# Side-chain requirements of a nanobody interface with an Arthrobacter Hpt domain-containing protein

The target is an Hpt domain-containing protein from Arthrobacter, of which the sequence studied may represent a single domain. The site comprises helical surfaces near each end of the chain, together with the C-terminal tail.

Target sequence: MQQPILDRAAFSRLVTNLGSFERAASAVSDFTFRLDERILLIEHTVDGSDDHAWRSAVQGLRTAAATAGAGRIAATAAMLLEPGARDAHTARGLIDQLRSDGRVFTLAHSALREELAFASELTSRRRP

The starting binder is a 112-residue nanobody: EVQLVESGGGLVQAGGSLRLSCVASGITLGDIPVAWYRQPPGNERDWVATISSKGTNYADSVKGRFTVSRDNAKNTLYLQMNSLEPEDTATYYCWDYLLRIWGQGTLVTVSS

The predicted pose of the binder on its target:
């Protein structure tokens, strides 16, 4: 079964570990801000001769994504670490999926924030 | 793991009072909006009250009789129910908007 784009349980653990929703949301924003940079590093190392640099780049993304609650991105990164996945054609397909899922994750997290903001706003309004 | 556990339900006479508790474990409730819902026998779940960092809101049928509150030190949500009516008979659930999870529920029976 496909991993969720946004893993709510993982994000909830981040809230607990950082002590507030706002701190967790900031950490997720940092993740999404740096995502393109991480993907470019993976892309640049796929054709190189340094297998350690490649694996380090992918493992870094996998760990950051898992922490941020980006479950599908973390799963795709795990697939890039499998034997044979570094093949240029296979790796390119997975890298393209990382980019697409990055956009979807950003929207999903924004929707979660809006949902919570809406619930909170209902408690602040005086009904006519 | 992550759980919401309601307690405090029971049998009470009309006009009486009860306080329900919802203890969260594995998550800090803090500034996350959390709600009480209730499910009367044979009916759908109805919204009762929500608490957030911005305040509280109540269903019209319980305004003035029910009060929702939160104790962050105990990671617990409360529902104080006063002037209970037989129509308040239901299983009461707490709801976490972040995780979208329910507790197991606690049964409140209000006899006439």
């Amino acid at each position: 079964m496909q991993q969720p784009i946004l893993d709510r349980a993982a994000f909830s653990r981040l809230v607990t570990n950082l002590g507030s929703f706002e701190r967790a949301a900031s950490a997720v924003s940092d993740f999404t801000f740096r995502l393109d940079e991480r993907i470019l590093l993976i892309e640049h190392t796929v054709d190189g001769s340094d297998d350690h640099a490649w694996r380090s780049a992918v493992q870094g993304l996998r760990t950051a994504a898992a922490t941020a609650g980006a479950g599908r991105i973390a799963a795709t990164a795990a697939m890039l670490l499998e034997p044979g996945a570094r093949d240029a054609h296979t790796a390119r397909g997975l890298i393209d999926q990382l980019r697409s899922d990055g956009r979807v994750f950003t929207l999903a997290h924004s929707a979660l924030r809006e949902e919570l903001a809406f619930a909170s706003e209902l408690t602040s309004r005086r009904r006519p | 793991e992550v759980q919401l556990v309601e307690s405090g339900g029971g049998l009470v006479q009309a006009g009486g009072s009860l306080r329900l508790s919802c203890v969260a474990s594995g998550i800090t409730l803090g500034d996350i909006p959390v709600a009480w819902y209730r499910q009367p026998p044979g009916n759908e779940r109805d919204w009762v009250a929500t608490i957030s960092s911005k305040g509280t809101n109540y269903a019209d049928s319980v305004k003035g009789r029910f009060t929702v509150s939160r104790d962050n030190a105990k990671n617990t949500l409360y529902l104080q129910m006063n002037s209970l009516e037989p129509e308040d008979t239901a299983t009461y659930y707490c709801w976490d908007y972040l995780l979208r999870i329910w507790g197991q529920g606690t049964l409140v029976t209000v006899s006439s």

Residues are numbered sequentially along each chain, not by an antibody scheme. All structures and changes in binding described here are predictions; none has been measured. Each mutant is built on, and compared with, the best design so far, called the current lead.

At the outset, the nanobody's CDR1 reaches target residues Thr16, Leu116 and Ala119. CDR2 follows the target from Ser120 to Ser124, while CDR3 meets Arg8, Phe11, Ser12, Leu112, Glu115 and Ala119.

## 1. N57S

The CDR2 edit N57S leaves predicted binding essentially unchanged. Asn57 hydrogen-bonds to the backbone of target Leu122 and rests against Thr123; the shorter serine keeps only the Thr123 contact. The hydrogen bond appears dispensable here, and the starting design remains the current lead.

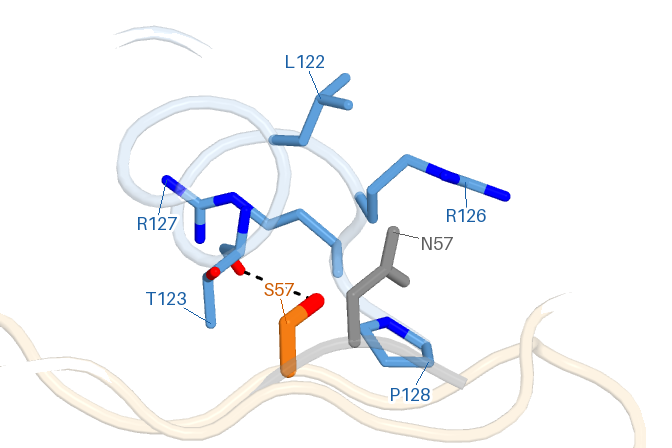
N57S near target Leu122 and Thr123, with the old side chain in gray, the new one in orange and target residues in blue. Throughout, dashed lines are the polar contacts of just the one model drawn; only those that persist from model to model count as bonds in the text.

## 2. P33G

P33G, in CDR1, produces a large predicted loss and is discarded. Pro33 lies against target Leu116 and Ala119, whereas the glycine mutant cannot be placed reliably on the target. Glycine removes both a nonpolar ring and a restraint on the backbone, and either could matter.

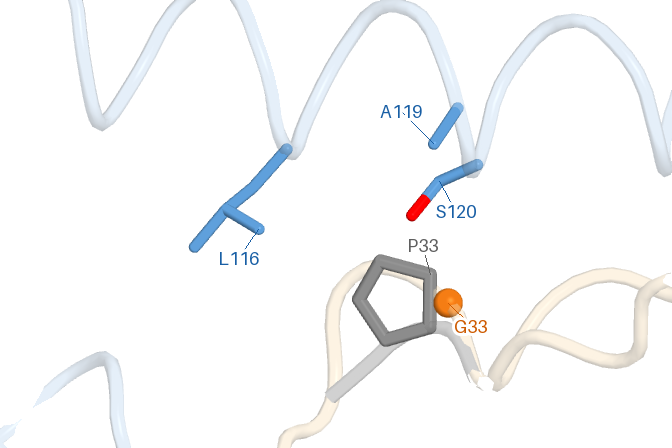
P33G laid onto the earlier pose, beside target Leu116, Ala119 and Ser120.

## 3. Y58F

Neither a predicted gain nor a loss follows from Y58F in CDR2. Tyr58 only grazes target Arg127, and phenylalanine makes no consistent contact. The hydroxyl seems to contribute little, and the current lead stands.

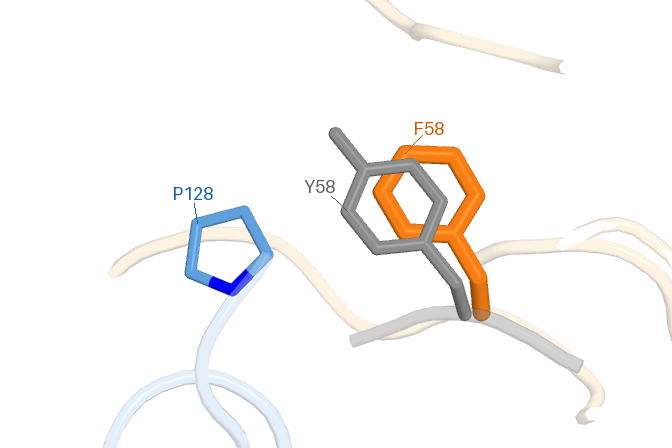
Y58F and target Pro128.

## 4. S52F

With S52F, also in CDR2, the predicted loss is large. Ser52 sits close to target Ser120 and Thr123, hydrogen-bonding to the backbone of the former and also to the latter. The mutant has no dependable binding geometry, probably because a bulky ring without a hydroxyl suits this close polar contact poorly. Serine stays.

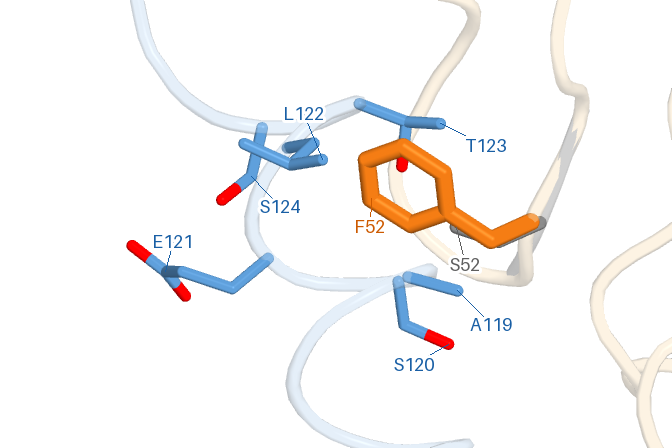
S52F laid onto the earlier pose, with target residues Ala119 to Ser124.

## 5. I27L

The CDR1 edit I27L yields a predicted gain and becomes the current lead. Both isomers merely brush target Ser12 and Thr16, so their own contacts do not explain the result. Elsewhere, binder Asp31 comes to rest on target Phe21, while binder Ser52 and Lys54 lose their packing against target Thr123 and Ser124, respectively. Moving the side-chain branch may let CDR1 settle differently.

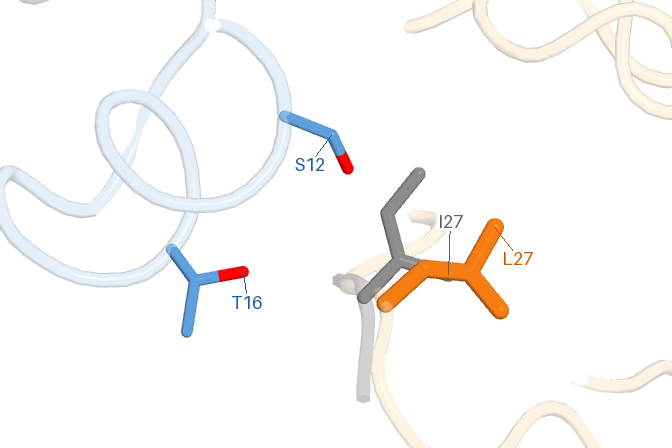
I27L beside target Ser12 and Thr16.

## 6. T50Q

Predicted binding holds level with T50Q in CDR2. In the current lead Thr50 scarcely reaches target Ala119, whereas the longer glutamine hydrogen-bonds to that residue's backbone. The bond brings no evident advantage, perhaps because it is offset by the cost of ordering a flexible side chain. The edit is not adopted.

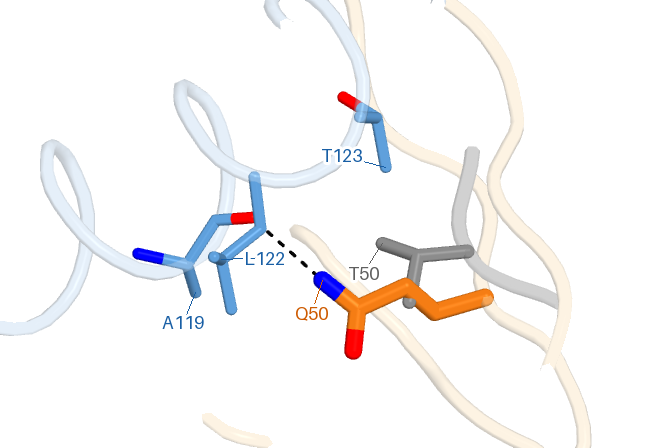
T50Q with target Ala119, Leu122 and Thr123.

## 7. S52F and L98V

Pairing S52F with the CDR3 edit L98V gives a large predicted loss. In the current lead, Ser52 contacts target Ser120, and Leu98 nestles against target Phe11, Ser12 and Leu112, with a backbone hydrogen bond to Arg8. No reliable complex emerges for the mutant, which is dropped. Since S52F is severely damaging alone, the effect of valine cannot be judged.

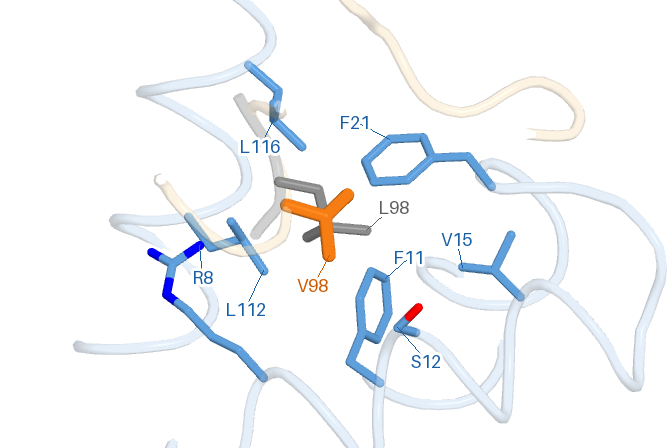
L98V among target Phe11, Ser12, Leu112 and Leu116.

## 8. P33T and Y97D

P33T in CDR1 and Y97D in CDR3 together incur a large predicted loss. Pro33 and Tyr97 both cover target Ala119, with the proline also touching Leu116 and the tyrosine making a backbone hydrogen bond to Arg8. The mutant's placement is uncertain. Both replacements add polarity over a nonpolar patch, and aspartate may be repelled by target Glu115, but their effects cannot be separated. Neither is kept.

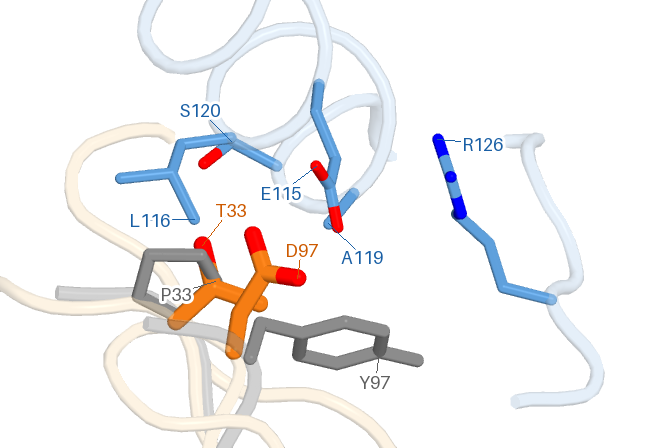
Y97D and P33T laid onto the earlier pose, near target Glu115, Leu116 and Ala119.

## 9. P33F and W95L

A large predicted loss results from P33F combined with W95L in CDR3. The mutant yields no trustworthy pose and is set aside. Phenylalanine may be unable to reproduce the compact fit of Pro33 against target Leu116 and Ala119. Trp95 has no stable target contact but could support the nanobody's own structure, so either edit may be responsible.

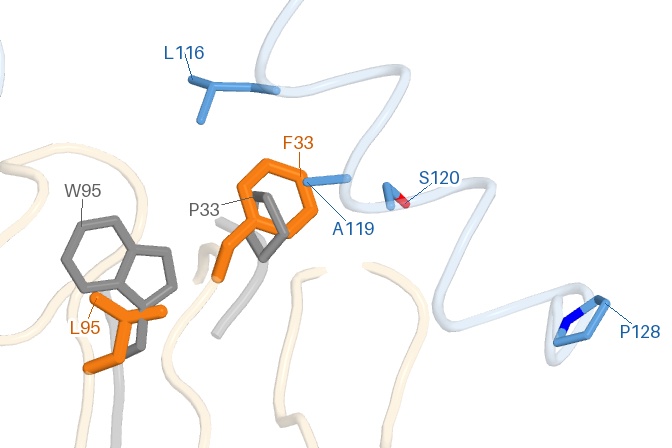
P33F and W95L with target Leu116, Ala119, Ser120 and Pro128.

## 10. N57H and Y97W

N57H in CDR2 with Y97W in CDR3 makes no appreciable difference to predicted binding. At position 57, histidine hydrogen-bonds to the backbone of target Ser120 instead of Leu122 and still touches Thr123, while binder Trp47 takes up contact with Leu122. Trp97 retains the tyrosine's interactions with target Arg8 and Ala119 and extends to Glu115 and Pro128. The larger rings are accommodated without net benefit, and the current lead is retained.

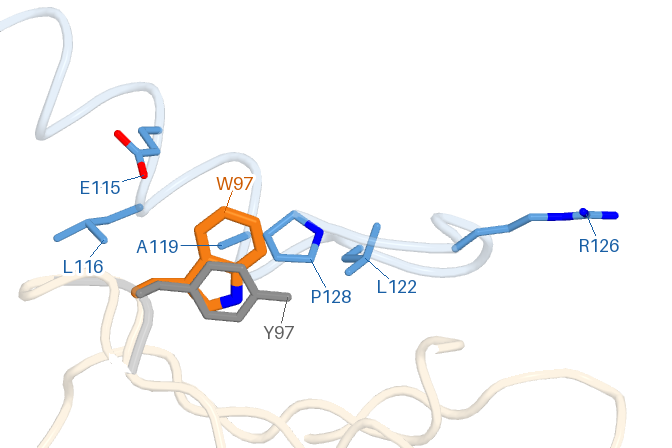
Y97W near target Glu115, Ala119 and Pro128.

## 11. S52L

S52L causes a predicted loss. Whereas Ser52 fits against target Ser120, leucine only skims Leu116 and Ser120, and the pose shifts, bringing binder Thr50 and Asn57 onto Ser120 instead. As with phenylalanine, a larger nonpolar group seems to prevent the close approach that serine allows. The edit is rejected.

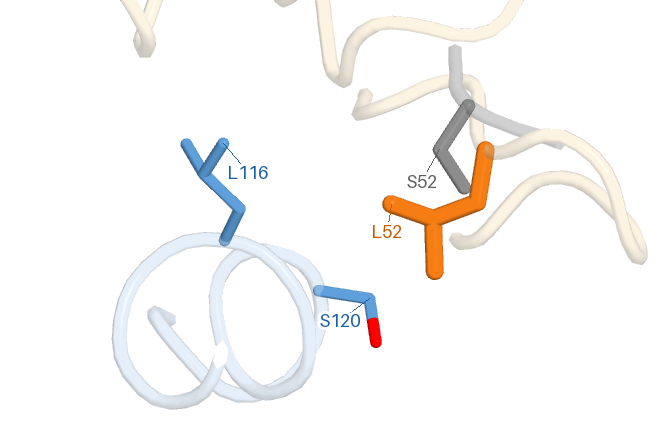
S52L beside target Leu116 and Ser120.

## 12. I32L and T50Q

Combining I32L in CDR1 with T50Q brings a predicted gain, and both edits enter the current lead. Ile32 hardly meets target Phe21, but leucine settles against the ring, while binder Asp31 loses its contacts there. Gln50 again bonds to the backbone of target Ala119, and binder Leu98 now also reaches target Leu116. Because T50Q alone is neutral, better nonpolar packing by Leu32 is the likelier cause, although the edits may depend on each other.

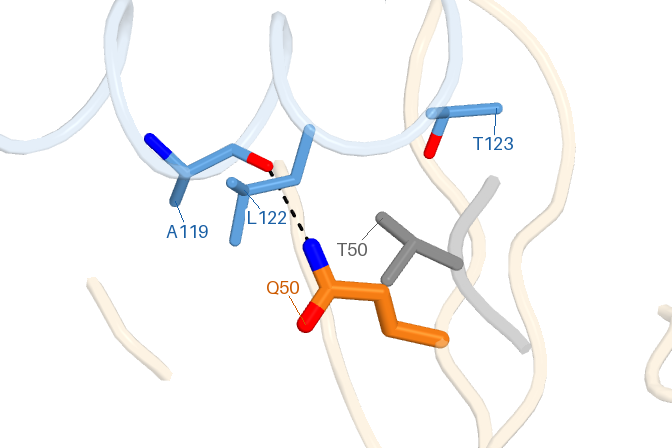
T50Q with target Ala119, Leu122 and Thr123.

## 13. L32S

For the CDR1 edit L32S, the outcome is a large predicted loss. Leu32 covers target Phe21, whereas the serine mutant finds no convincing position on the target. A small polar side chain is presumably a poor partner for the aromatic ring, and leucine is retained.

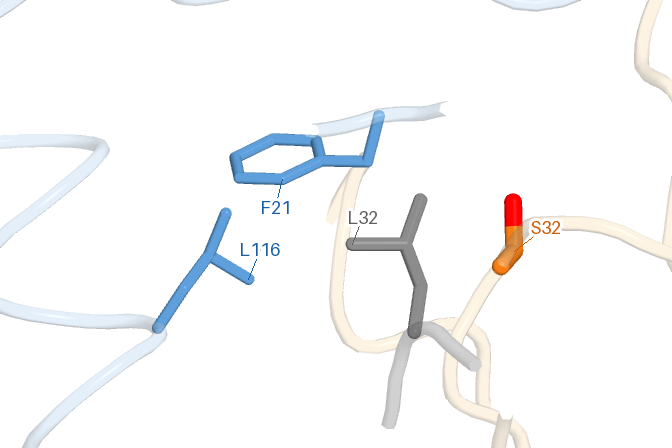
L32S near target Phe21 and Leu116.

## 14. R100L

R100L, in CDR3, leads to a large predicted loss. Arg100 forms a salt bridge with target Glu115 and lies against target Arg8, despite their like charges. Leucine would remove both the repulsion and the salt bridge, and the mutant cannot be positioned with confidence. The attraction apparently outweighs the repulsion, so arginine stays.

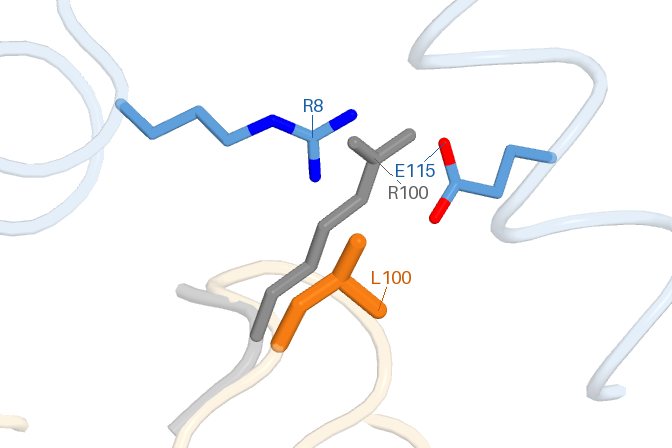
R100L laid onto the earlier pose, with target Arg8 and Glu115.

## 15. L27N

The CDR1 edit L27N registers a predicted loss and is not carried forward. Unlike the barely engaged leucine, asparagine contacts and hydrogen-bonds to target Ser12. Binder Asp31, Leu32 and Leu98 also gain contacts, but hydrogen bonds from binder Thr28 to target Thr16 and from binder Tyr97 to target Arg8 disappear. Position 27 may therefore matter more for shaping its loop than for touching the target.

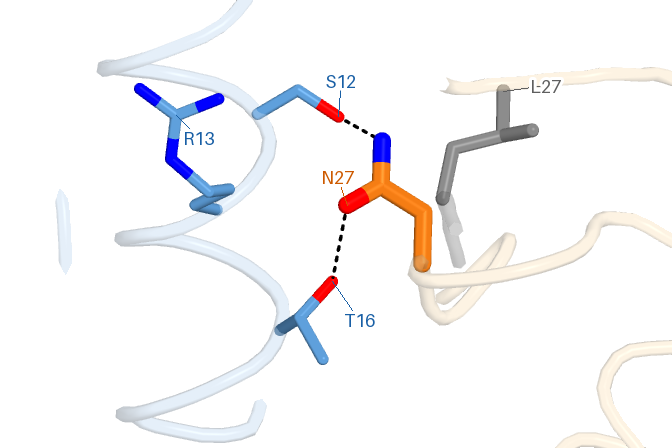
L27N beside target Ser12, Arg13 and Thr16.

## 16. Y97W and L99F

The CDR3 pair Y97W and L99F is neutral in predicted binding. Trp97 stays on target Ala119 and adds Arg126 and Pro128, but lacks the backbone hydrogen bond to Arg8. Phe99 meets the same target residues as leucine: Arg8, Ala9 and Ser12. CDR1 picks up contacts, while binder Arg100 ceases to lie against target Arg8. These exchanges seem to balance, leaving the current lead in place.

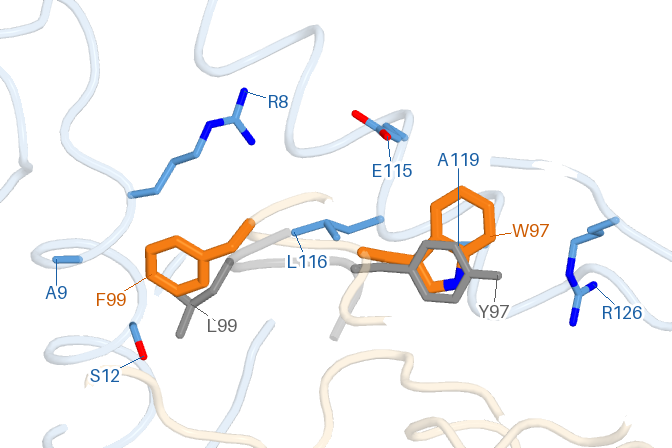
Y97W and L99F with target Arg8, Ala9, Ser12, Ala119 and Arg126.

## 17. L32G and Y58F

L32G in CDR1 with Y58F in CDR2 gives a predicted loss, and the pair is discarded. Gly32 keeps only marginal contact with target Phe21, which binder Leu98 now touches. Neither residue at position 58 engages the target steadily, and Y58F is neutral in the starting design, so the missing leucine is the probable cause. The contacts do not establish why glycine does less harm than serine.

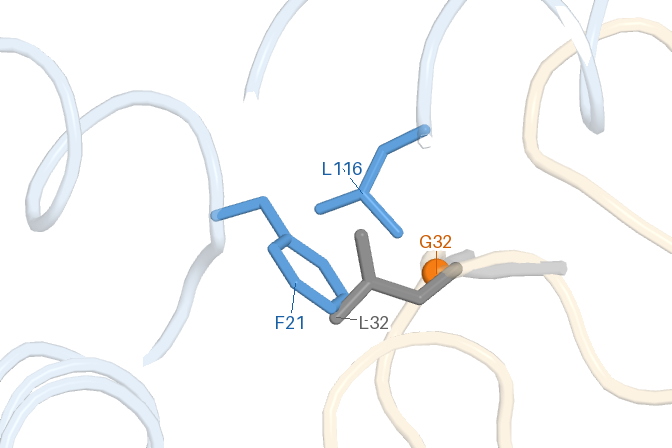
L32G near target Phe21 and Leu116.

## 18. L98I

A large predicted loss accompanies L98I in CDR3. Isoleucine preserves the backbone hydrogen bond to target Arg8 and the contacts with Phe11, Ser12 and Leu116, but no longer reaches Leu112. Binder Thr28 gains a backbone hydrogen bond to target Thr16, without rescuing the mutant. Since the isomers differ only in branching, this hydrophobic patch appears to select for shape, and Leu98 remains.

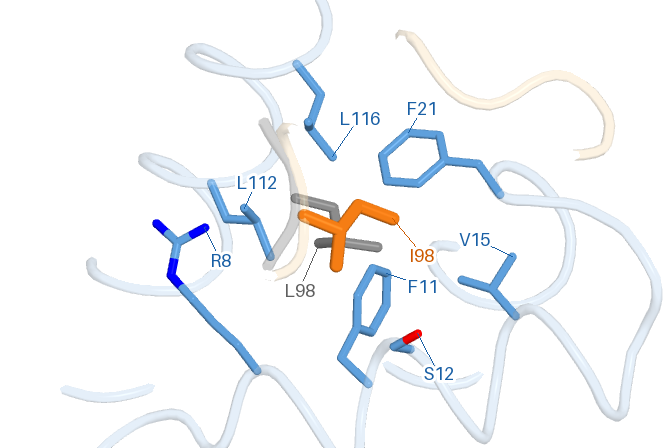
L98I among target Phe11, Ser12, Leu112 and Leu116.

## 19. N57S

On the current lead, N57S produces a predicted gain and is adopted. Asn57 touches target Leu122 and Thr123 and hydrogen-bonds to the Leu122 backbone; serine instead bonds to the backbone of Thr123. That bond is absent in the first mutant, where the same edit is neutral, suggesting that the intervening edits alter how CDR2 meets the tail.

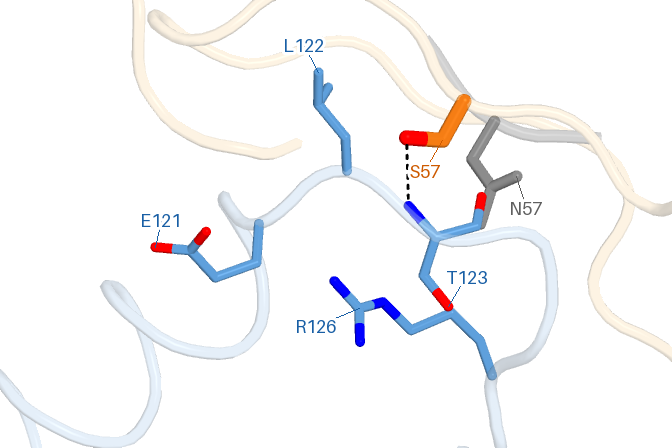
N57S with target Glu121, Leu122, Thr123 and Arg126.

## What the target asks of a binder

The best design carries I27L, I32L, T50Q and N57S: EVQLVESGGGLVQAGGSLRLSCVASGLTLGDLPVAWYRQPPGNERDWVAQISSKGTSYADSVKGRFTVSRDNAKNTLYLQMNSLEPEDTATYYCWDYLLRIWGQGTLVTVSS

It shows a large predicted gain over the start, although its modelled interface is only moderately confident. In that model, binder framework residues Tyr37, Trp47 and Trp102 also contact the target's tail.

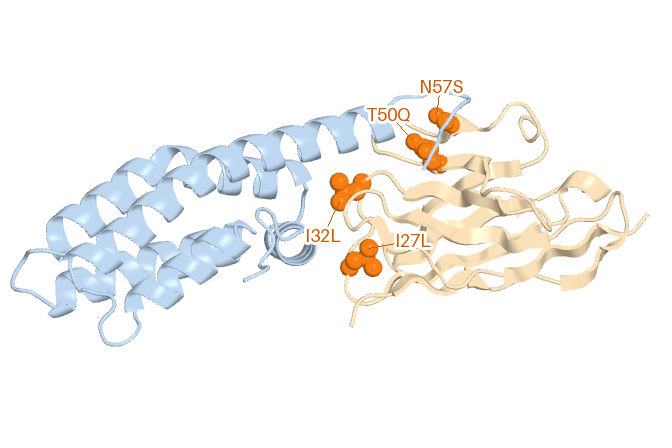
The whole final complex, with the target in pale blue, the binder in pale orange and side chains that differ from the start as orange spheres.

The predictions favor closely fitting nonpolar side chains on the target's helices: binder Leu98 against Phe11, Leu112 and Leu116, binder Leu32 against Phe21, and binder Pro33 over Leu116 and Ala119. They also favor Arg100 opposite target Glu115, and leucine at binder position 27, where the benefit seems indirect.

Where the helix gives way to the tail, the models prefer small polar residues that can bond to the target's backbone, namely binder Ser52 at Ser120 and, in the improved background, binder Ser57 at Thr123. Binder Gln50 is compatible but shows no benefit alone, and larger aromatics at positions 97 and 99 are tolerated without gain in the combinations tried.

The predictions argue against bulky nonpolar groups at binder position 52, serine or glycine at 32, asparagine at 27, isoleucine at 98, and the removal of Pro33 or Arg100. An additional hydrogen bond or contact is not in itself a sign of stronger predicted binding, and side-chain shape appears to count for more.